# Mutations in a minibinder against a CBS domain-containing protein

A protein surface built from strands and loops poses a mixed chemical problem. Nonpolar side chains lie beside charged ones and exposed backbone groups, and a binder must cover the former without leaving the others deprived of both water and a polar partner. The site considered here, on a CBS domain-containing protein from Frondihabitans, is of this kind, and the binder is a helical protein of 80 residues.

The target sequence, which may be one domain of the protein, is: MLDESGPDSWLVRRHDSSPPEALVEAFARGYKLTAWSLVESERHPLGVYTSKELAETAWWRHRDSSEDA

The starting design is: SYLARQAARQADAIFLRLAGVDPLGPSRRTRIRELKRILADLERLERNPNASDETRAFVQEMRRYVKEMIAYNEAALAAQ

Modelled complex:
């Protein structure tokens, strides 16, 4: 789910009370996705998307692929 | 003008190519290669004298992020 954290930012969570796993931010003419962490040095860019929903979907695909490794 | 609109369309096309780079693609090496092609096209478009200030700012924003993506993926590849 996308949890609005500012006018141009959304946190990606499994549930309303879950810790955030990713951050979606407005970027250029679309959105950028960042793997989120409390430790800033562990945050990293994942990609650019034309909608917030595509960015969230890409995060869950990323998580599924990492679990398969 | 016509030439300024063409530069803007080229910038939009590059954005769509960037949005098409799959972070879960079959190899990180392939991802880096495509990002470097996109970076080269962005740098070329940044030098286009017909690009508007708005288009130039858009291109510069993409260029900065693409450099971050390349740096991350190269570091991750070296750690494998």
């Amino acid at each position: 789910m996308l949890d609005e954290s500012g006018p141009d930012s959304w946190l990606v969570r499994r549930h309303d009370s879950s810790p955030p796993e990713a951050l979606v931010e407005a970027f250029a003419r679309g959105y950028k996705l960042t793997a989120w962490s409390l430790v800033e040095s562990e945050r990293h860019p994942l990609g650019v998307y034309t909608s917030k929903e595509l960015a969230e979907t890409a995060w869950w695909r990323h998580r599924d692929s990492s679990e398969d490794a | 003008s016509y030439l300024a609109r063409q530069a803007a369309r080229q910038a939009d096309a590059i954005f769509l190519r960037l949005a098409g780079v799959d972070p879960l693609g079959p190899s990180r090496r392939t991802r880096i290669r495509e990002l470097k092609r996109i970076l080269a096209d962005l740098e070329r478009l940044e030098r286009n004298p017909n690009a508007s200030d708005e288009t130039r700012a858009f291109v510069q924003e993409m260029r900065r992020y693409v450099k971050e993506m390349i740096a991350y993926n190269e570091a991750a590849l070296a750690a494998q």

All structures are computed rather than measured, and each change in binding reflects how a structure prediction model rates that mutant's interface. Each mutation is made on the running best, initially the starting design, and compared with it.

## Ala19 to Gly

Ala19, in the binder's first helix, rests against target Val48. With glycine here, the design is less likely to bind, by the model. Gly19 only grazes Val48, and contacts of binder Phe15 with target Ala28 and binder Tyr72 with target Pro45 disappear. Removing the methyl group probably costs both packing and helix stability.

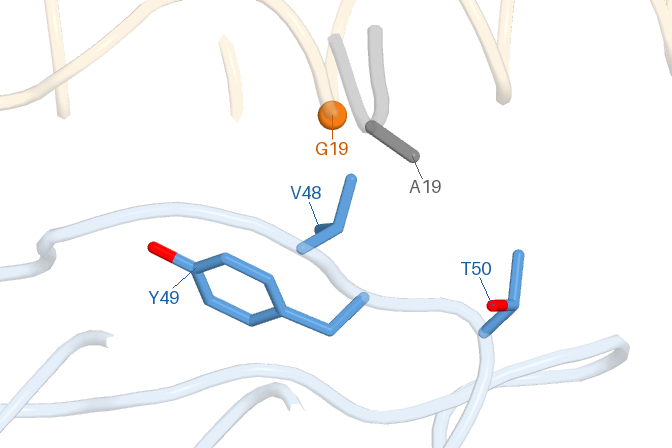
Ala19 to Gly near target Val48, Tyr49 and Thr50, with the old side chain gray, the new one orange and target residues blue. In every panel, a dashed line is a polar contact in that particular model; some don't hold up in repeat predictions, and the text doesn't count them.

## Arg47 to Gln

Arg47, in the binder's second helix, has no consistent contact with the target. The model finds the glutamine mutant about as likely to bind, and arginine is kept. Gln47 likewise makes no lasting contact, which presumably explains why the charge matters little.

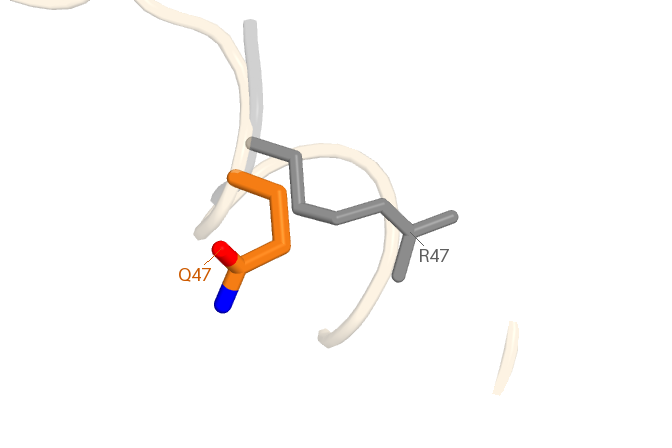
Arg47 to Gln, with no target residue near enough to be drawn.

## Glu68 to Asp

Glu68, in the binder's third helix, just brushes target Pro45. Shortening it to aspartate leaves the modelled likelihood of binding essentially unchanged, and the mutation is set aside. Asp68 sits against Pro45 while binder Tyr72 loses that contact, so gain and loss may cancel.

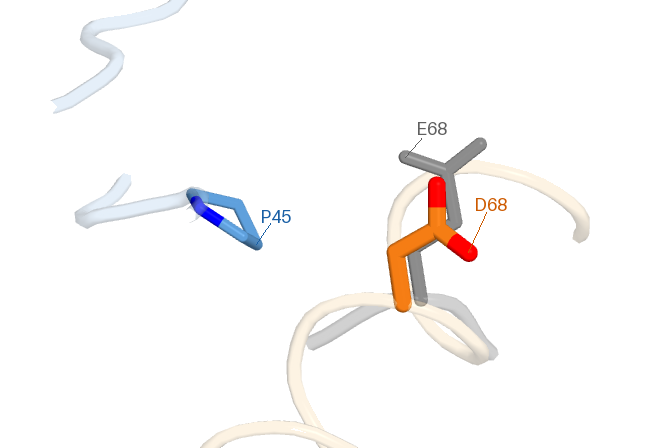
Glu68 to Asp beside target Pro45.

## Glu61 to Tyr

In the binder's third helix, Glu61 lies against target Phe27 and Ala28 and hydrogen bonds to the Ala28 backbone. Tyrosine makes binding less likely, according to the model. The mutant cannot be placed reliably, so its contacts are unknown, but a bulky ring may be unable to reproduce glutamate's backbone bond.

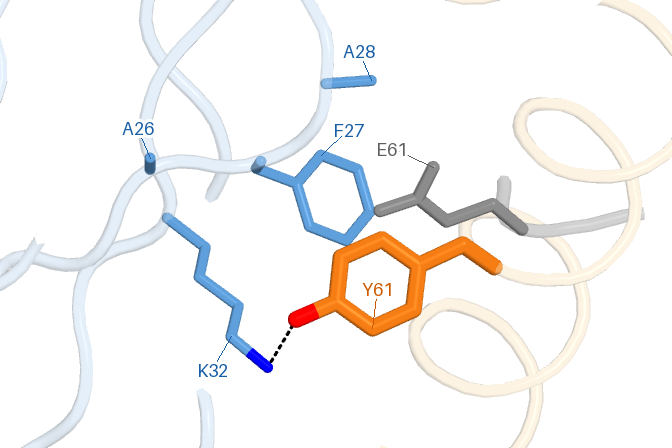
Glu61 to Tyr with target Ala26, Phe27, Ala28 and Lys32.

## Tyr72 to Gly

Binder Tyr72, further along the third helix, covers target His44 and Pro45 and hydrogen bonds to His44. The glycine mutant is predicted to be less likely to bind. No dependable arrangement of the complex emerges; loss of the ring and a more flexible helix are both plausible causes.

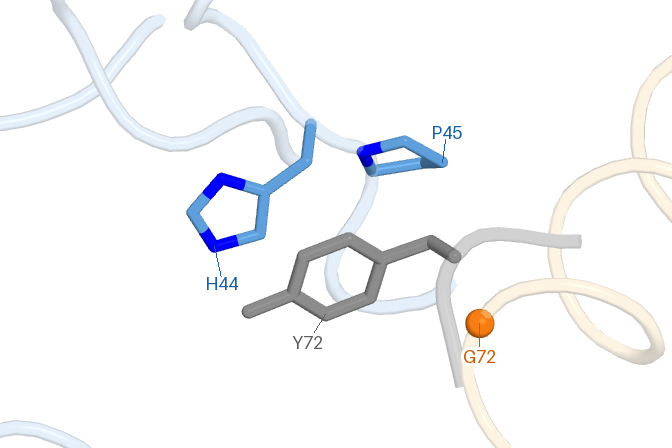
Tyr72 to Gly beside target His44 and Pro45.

## Ala19 to His

Histidine replaces binder Ala19, whose methyl group touches target Val48. By the model, binding is about as likely as before, and alanine stays. His19 hydrogen bonds to the Val48 backbone and meets target Tyr49. However, binder Phe15 loses target Ala28 and Arg29, and binder Tyr72 loses its bond to target His44, perhaps offsetting the gains.

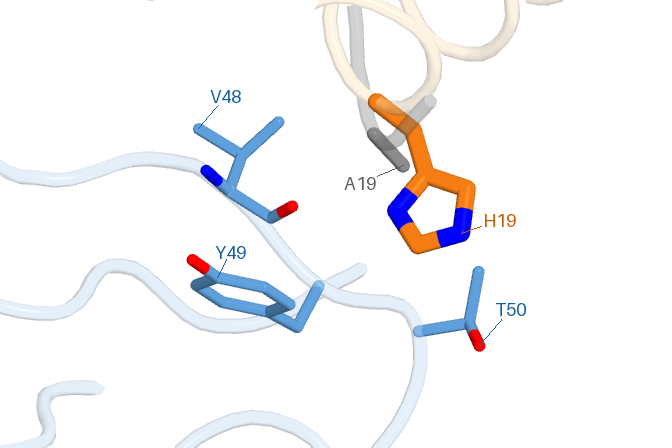
Ala19 to His near target Val48, Tyr49 and Thr50.

## Leu24 to Thr

Leu24, in the loop after the binder's first helix, leans on Arg61 and His62 of a target helix. Threonine makes no appreciable difference to the predicted chance of binding and is not retained. Thr24 keeps only His62, and binder Ala19 parts from target Val48. Leucine's fuller coverage therefore seems dispensable.

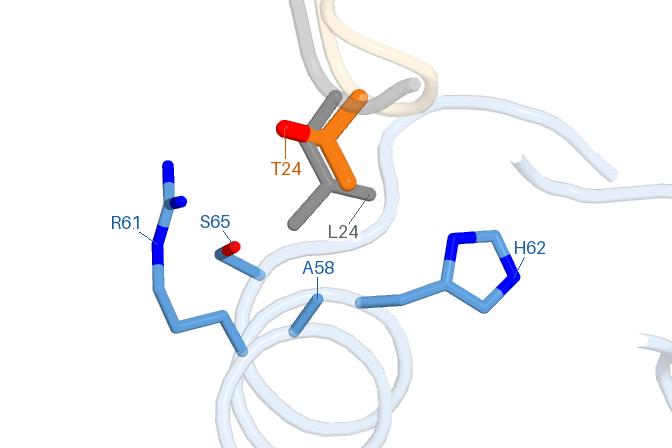
Leu24 to Thr with target Ala58, Arg61, His62 and Ser65.

## Phe58 to Met

Phe58, in the binder's third helix, presses on the target loop at Ala28 and Arg29. The methionine mutant is far more likely to bind, by the model, and becomes the running best. Met58 touches the same residues, while binder Met62 now reaches Ala28. A flexible side chain may let the helix settle against the loop better than a rigid ring does, although the small change in contacts hardly explains so large an effect.

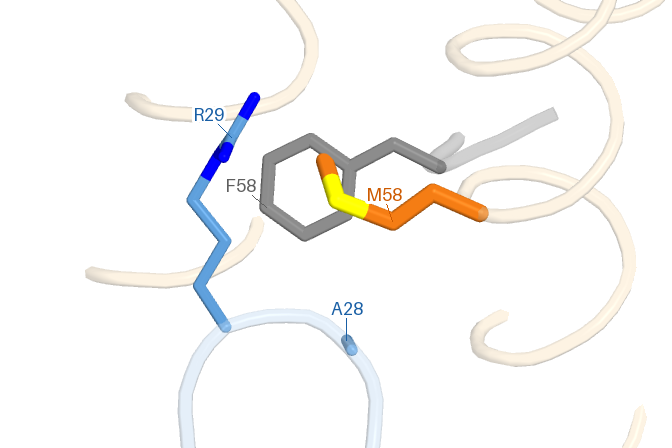
Phe58 to Met beside target Ala28 and Arg29.

## Glu61 to Val

In the new running best, binder Glu61 touches target Phe27 and still bonds to the backbone of target Ala28. With valine, the model rates binding as far less likely. Val61 keeps the Phe27 contact, and binder Leu24 gains target Ser65, but valine's side chain cannot hydrogen bond. Together with the tyrosine result, this suggests that the position needs a polar group with suitable reach and geometry.

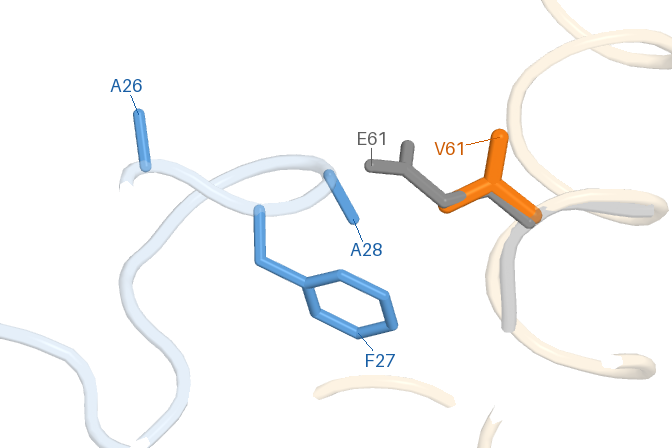
Glu61 to Val with target Ala26, Phe27 and Ala28.

## Tyr65 to Glu

Tyr65, in the binder's third helix, lies among target Phe27, Lys32, Pro45 and Val48 and hydrogen bonds to the target backbone at Leu33, Leu46 and Gly47. Glutamate raises the modelled likelihood of binding and is carried forward with Met58. Glu65 stays against Phe27 and Lys32 and forms a salt bridge with the lysine, while binder Phe15 and Leu18 gain contact with Phe27. Charge pairing and this extra nonpolar packing apparently outweigh the lost backbone bonds.

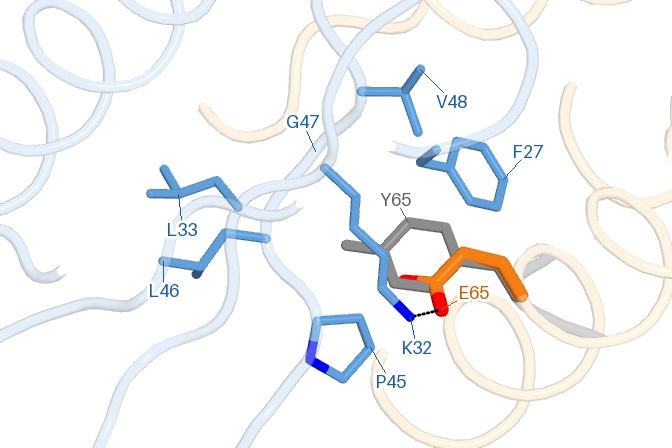
Tyr65 to Glu among target Phe27, Lys32, Leu33 and Pro45 through Val48.

## Glu68 to Thr

Binder Glu68, still only skimming target Pro45, becomes threonine. The model judges this mutant about equally likely to bind, so glutamate remains. Thr68 makes fuller contact with Pro45, as aspartate does, suggesting that neither this contact nor the negative charge contributes much.

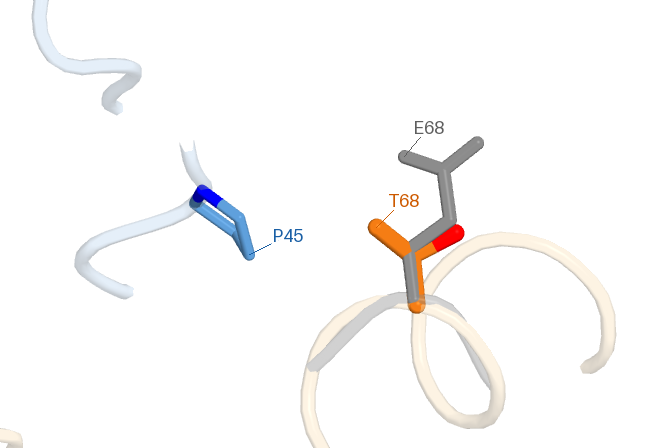
Glu68 to Thr beside target Pro45.

## Phe15 to Val

From the binder's first helix, Phe15 spans target Phe27, Ala28, Arg29, Gly30 and Val48. Valine leaves the design far less likely to bind in the model's assessment. The predicted placement is too uncertain to yield contacts, but a short, branched side chain probably cannot bridge the target's loop and strand as the ring does.

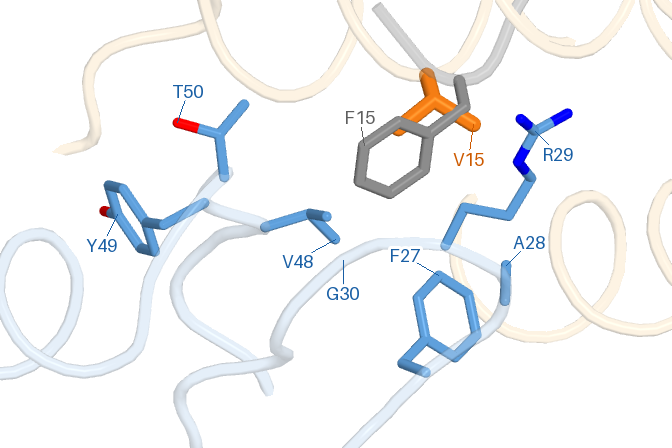
Phe15 to Val with target Phe27 through Gly30 and Val48 through Thr50.

## Tyr72 to Ala

Binder Tyr72 now rests on target His44 and Pro45 without a hydrogen bond. Trimming it to alanine lowers the predicted likelihood of binding. Ala72 reaches only Pro45. Because alanine favors helices, the missing ring is a better explanation than flexibility for both this result and that with glycine.

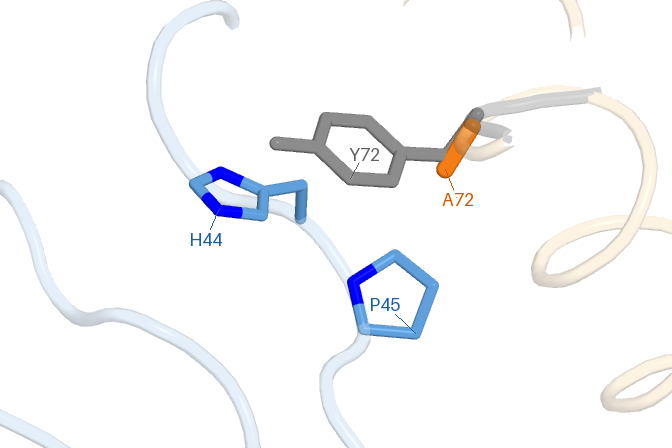
Tyr72 to Ala beside target His44 and Pro45.

## Met69 to Val

Met69, in the binder's third helix, contacts target Pro45. By the model, the valine mutant is less likely to bind. Val69 still touches Pro45, but binder Glu65 loses its packing against target Lys32. Valine branches close to the backbone and suits helices less well, so it may disturb the neighboring turn.

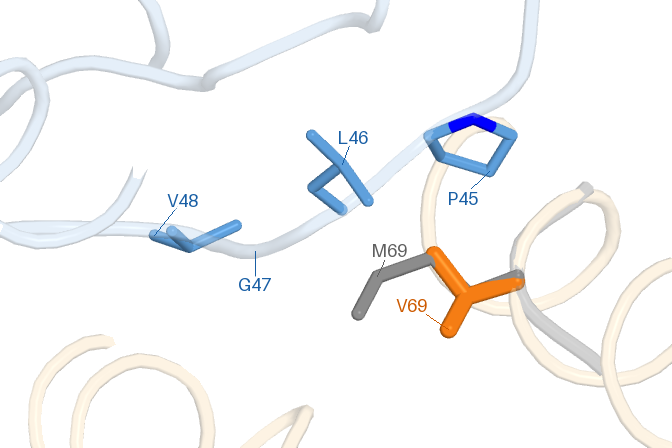
Met69 to Val with target Pro45, Leu46, Gly47 and Val48.

## Pro23 to Trp

Pro23, in the loop after the binder's first helix, touches target Leu46. Tryptophan makes the design more likely to bind, by the model, and joins the running best. Trp23 extends along target Leu46, Gly47, Val48 and Tyr49 and hydrogen bonds to the Val48 backbone. Binder Ala19 also gains Tyr49, and binder Met69 gains Val48. The indole probably suits this strand because it combines a broad, flat face with a hydrogen bond donor.

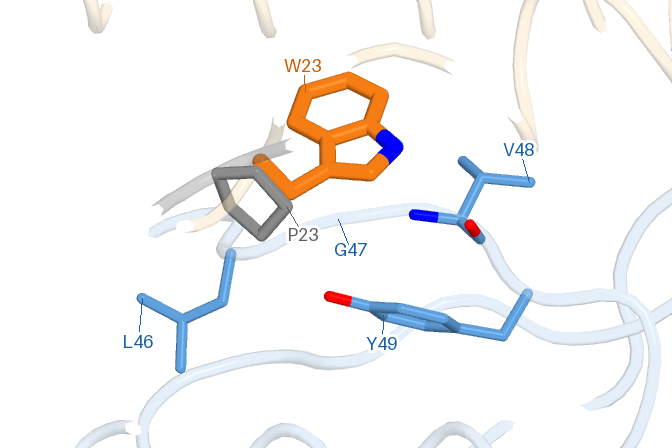
Pro23 to Trp with target Leu46, Gly47, Val48 and Tyr49.

## Tyr72 to Asp

Aspartate replaces binder Tyr72, which still covers target His44 and Pro45. Binding becomes less likely in the prediction, and tyrosine stays. Asp72 touches both residues, and binder Asp22 gains packing and a hydrogen bond with target Tyr49. However, binder Ala19 loses Tyr49, and binder Trp23 loses target Gly47 and its bond to target Val48. A small charged group seems no substitute for the ring and may shift how the binder sits.

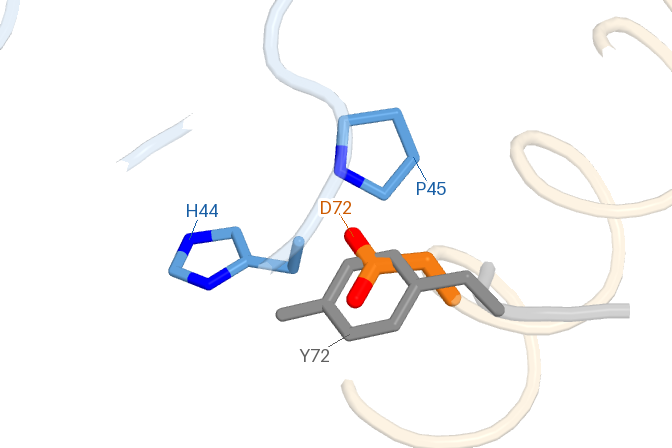
Tyr72 to Asp beside target His44 and Pro45.

## Phe58 to Met, Tyr65 to Glu and Pro23 to Trp together

The best design overall carries these three mutations. Its interface is predicted with confidence, and by the model it is far more likely to bind than the starting design.

Its sequence is: SYLARQAARQADAIFLRLAGVDWLGPSRRTRIRELKRILADLERLERNPNASDETRAMVQEMRREVKEMIAYNEAALAAQ

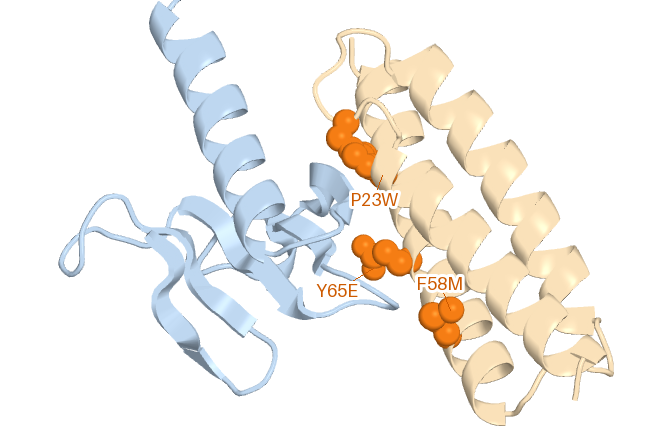
The whole final complex, with the target pale blue, the binder pale orange and the changed side chains Trp23, Met58 and Glu65 as orange spheres.

The predictions favor a binder that covers the target from Phe27 to Gly30 and from His44 to Tyr49 with large, mostly nonpolar side chains. On the binder, these are aromatic rings at positions 15, 23 and 72 and flexible methionines at 58 and 69, supported by Leu18, Ala19 and Met62. They also favor polar groups with specific partners: binder Glu61 with the backbone of target Ala28, and binder Glu65 with target Lys32. Binder Asp12 pairs with target Arg29, although no mutant tests its contribution.

Binder positions 24, 47 and 68 tolerate the substitutions tried. The predictions argue against glycine at 19, valine at 15, 61 or 69, tyrosine at 61, and small residues at 72. They do not favor bulk everywhere, since rings do best at 15, 23 and 72, whereas slimmer, flexible side chains are preferred at 58, 61 and 65.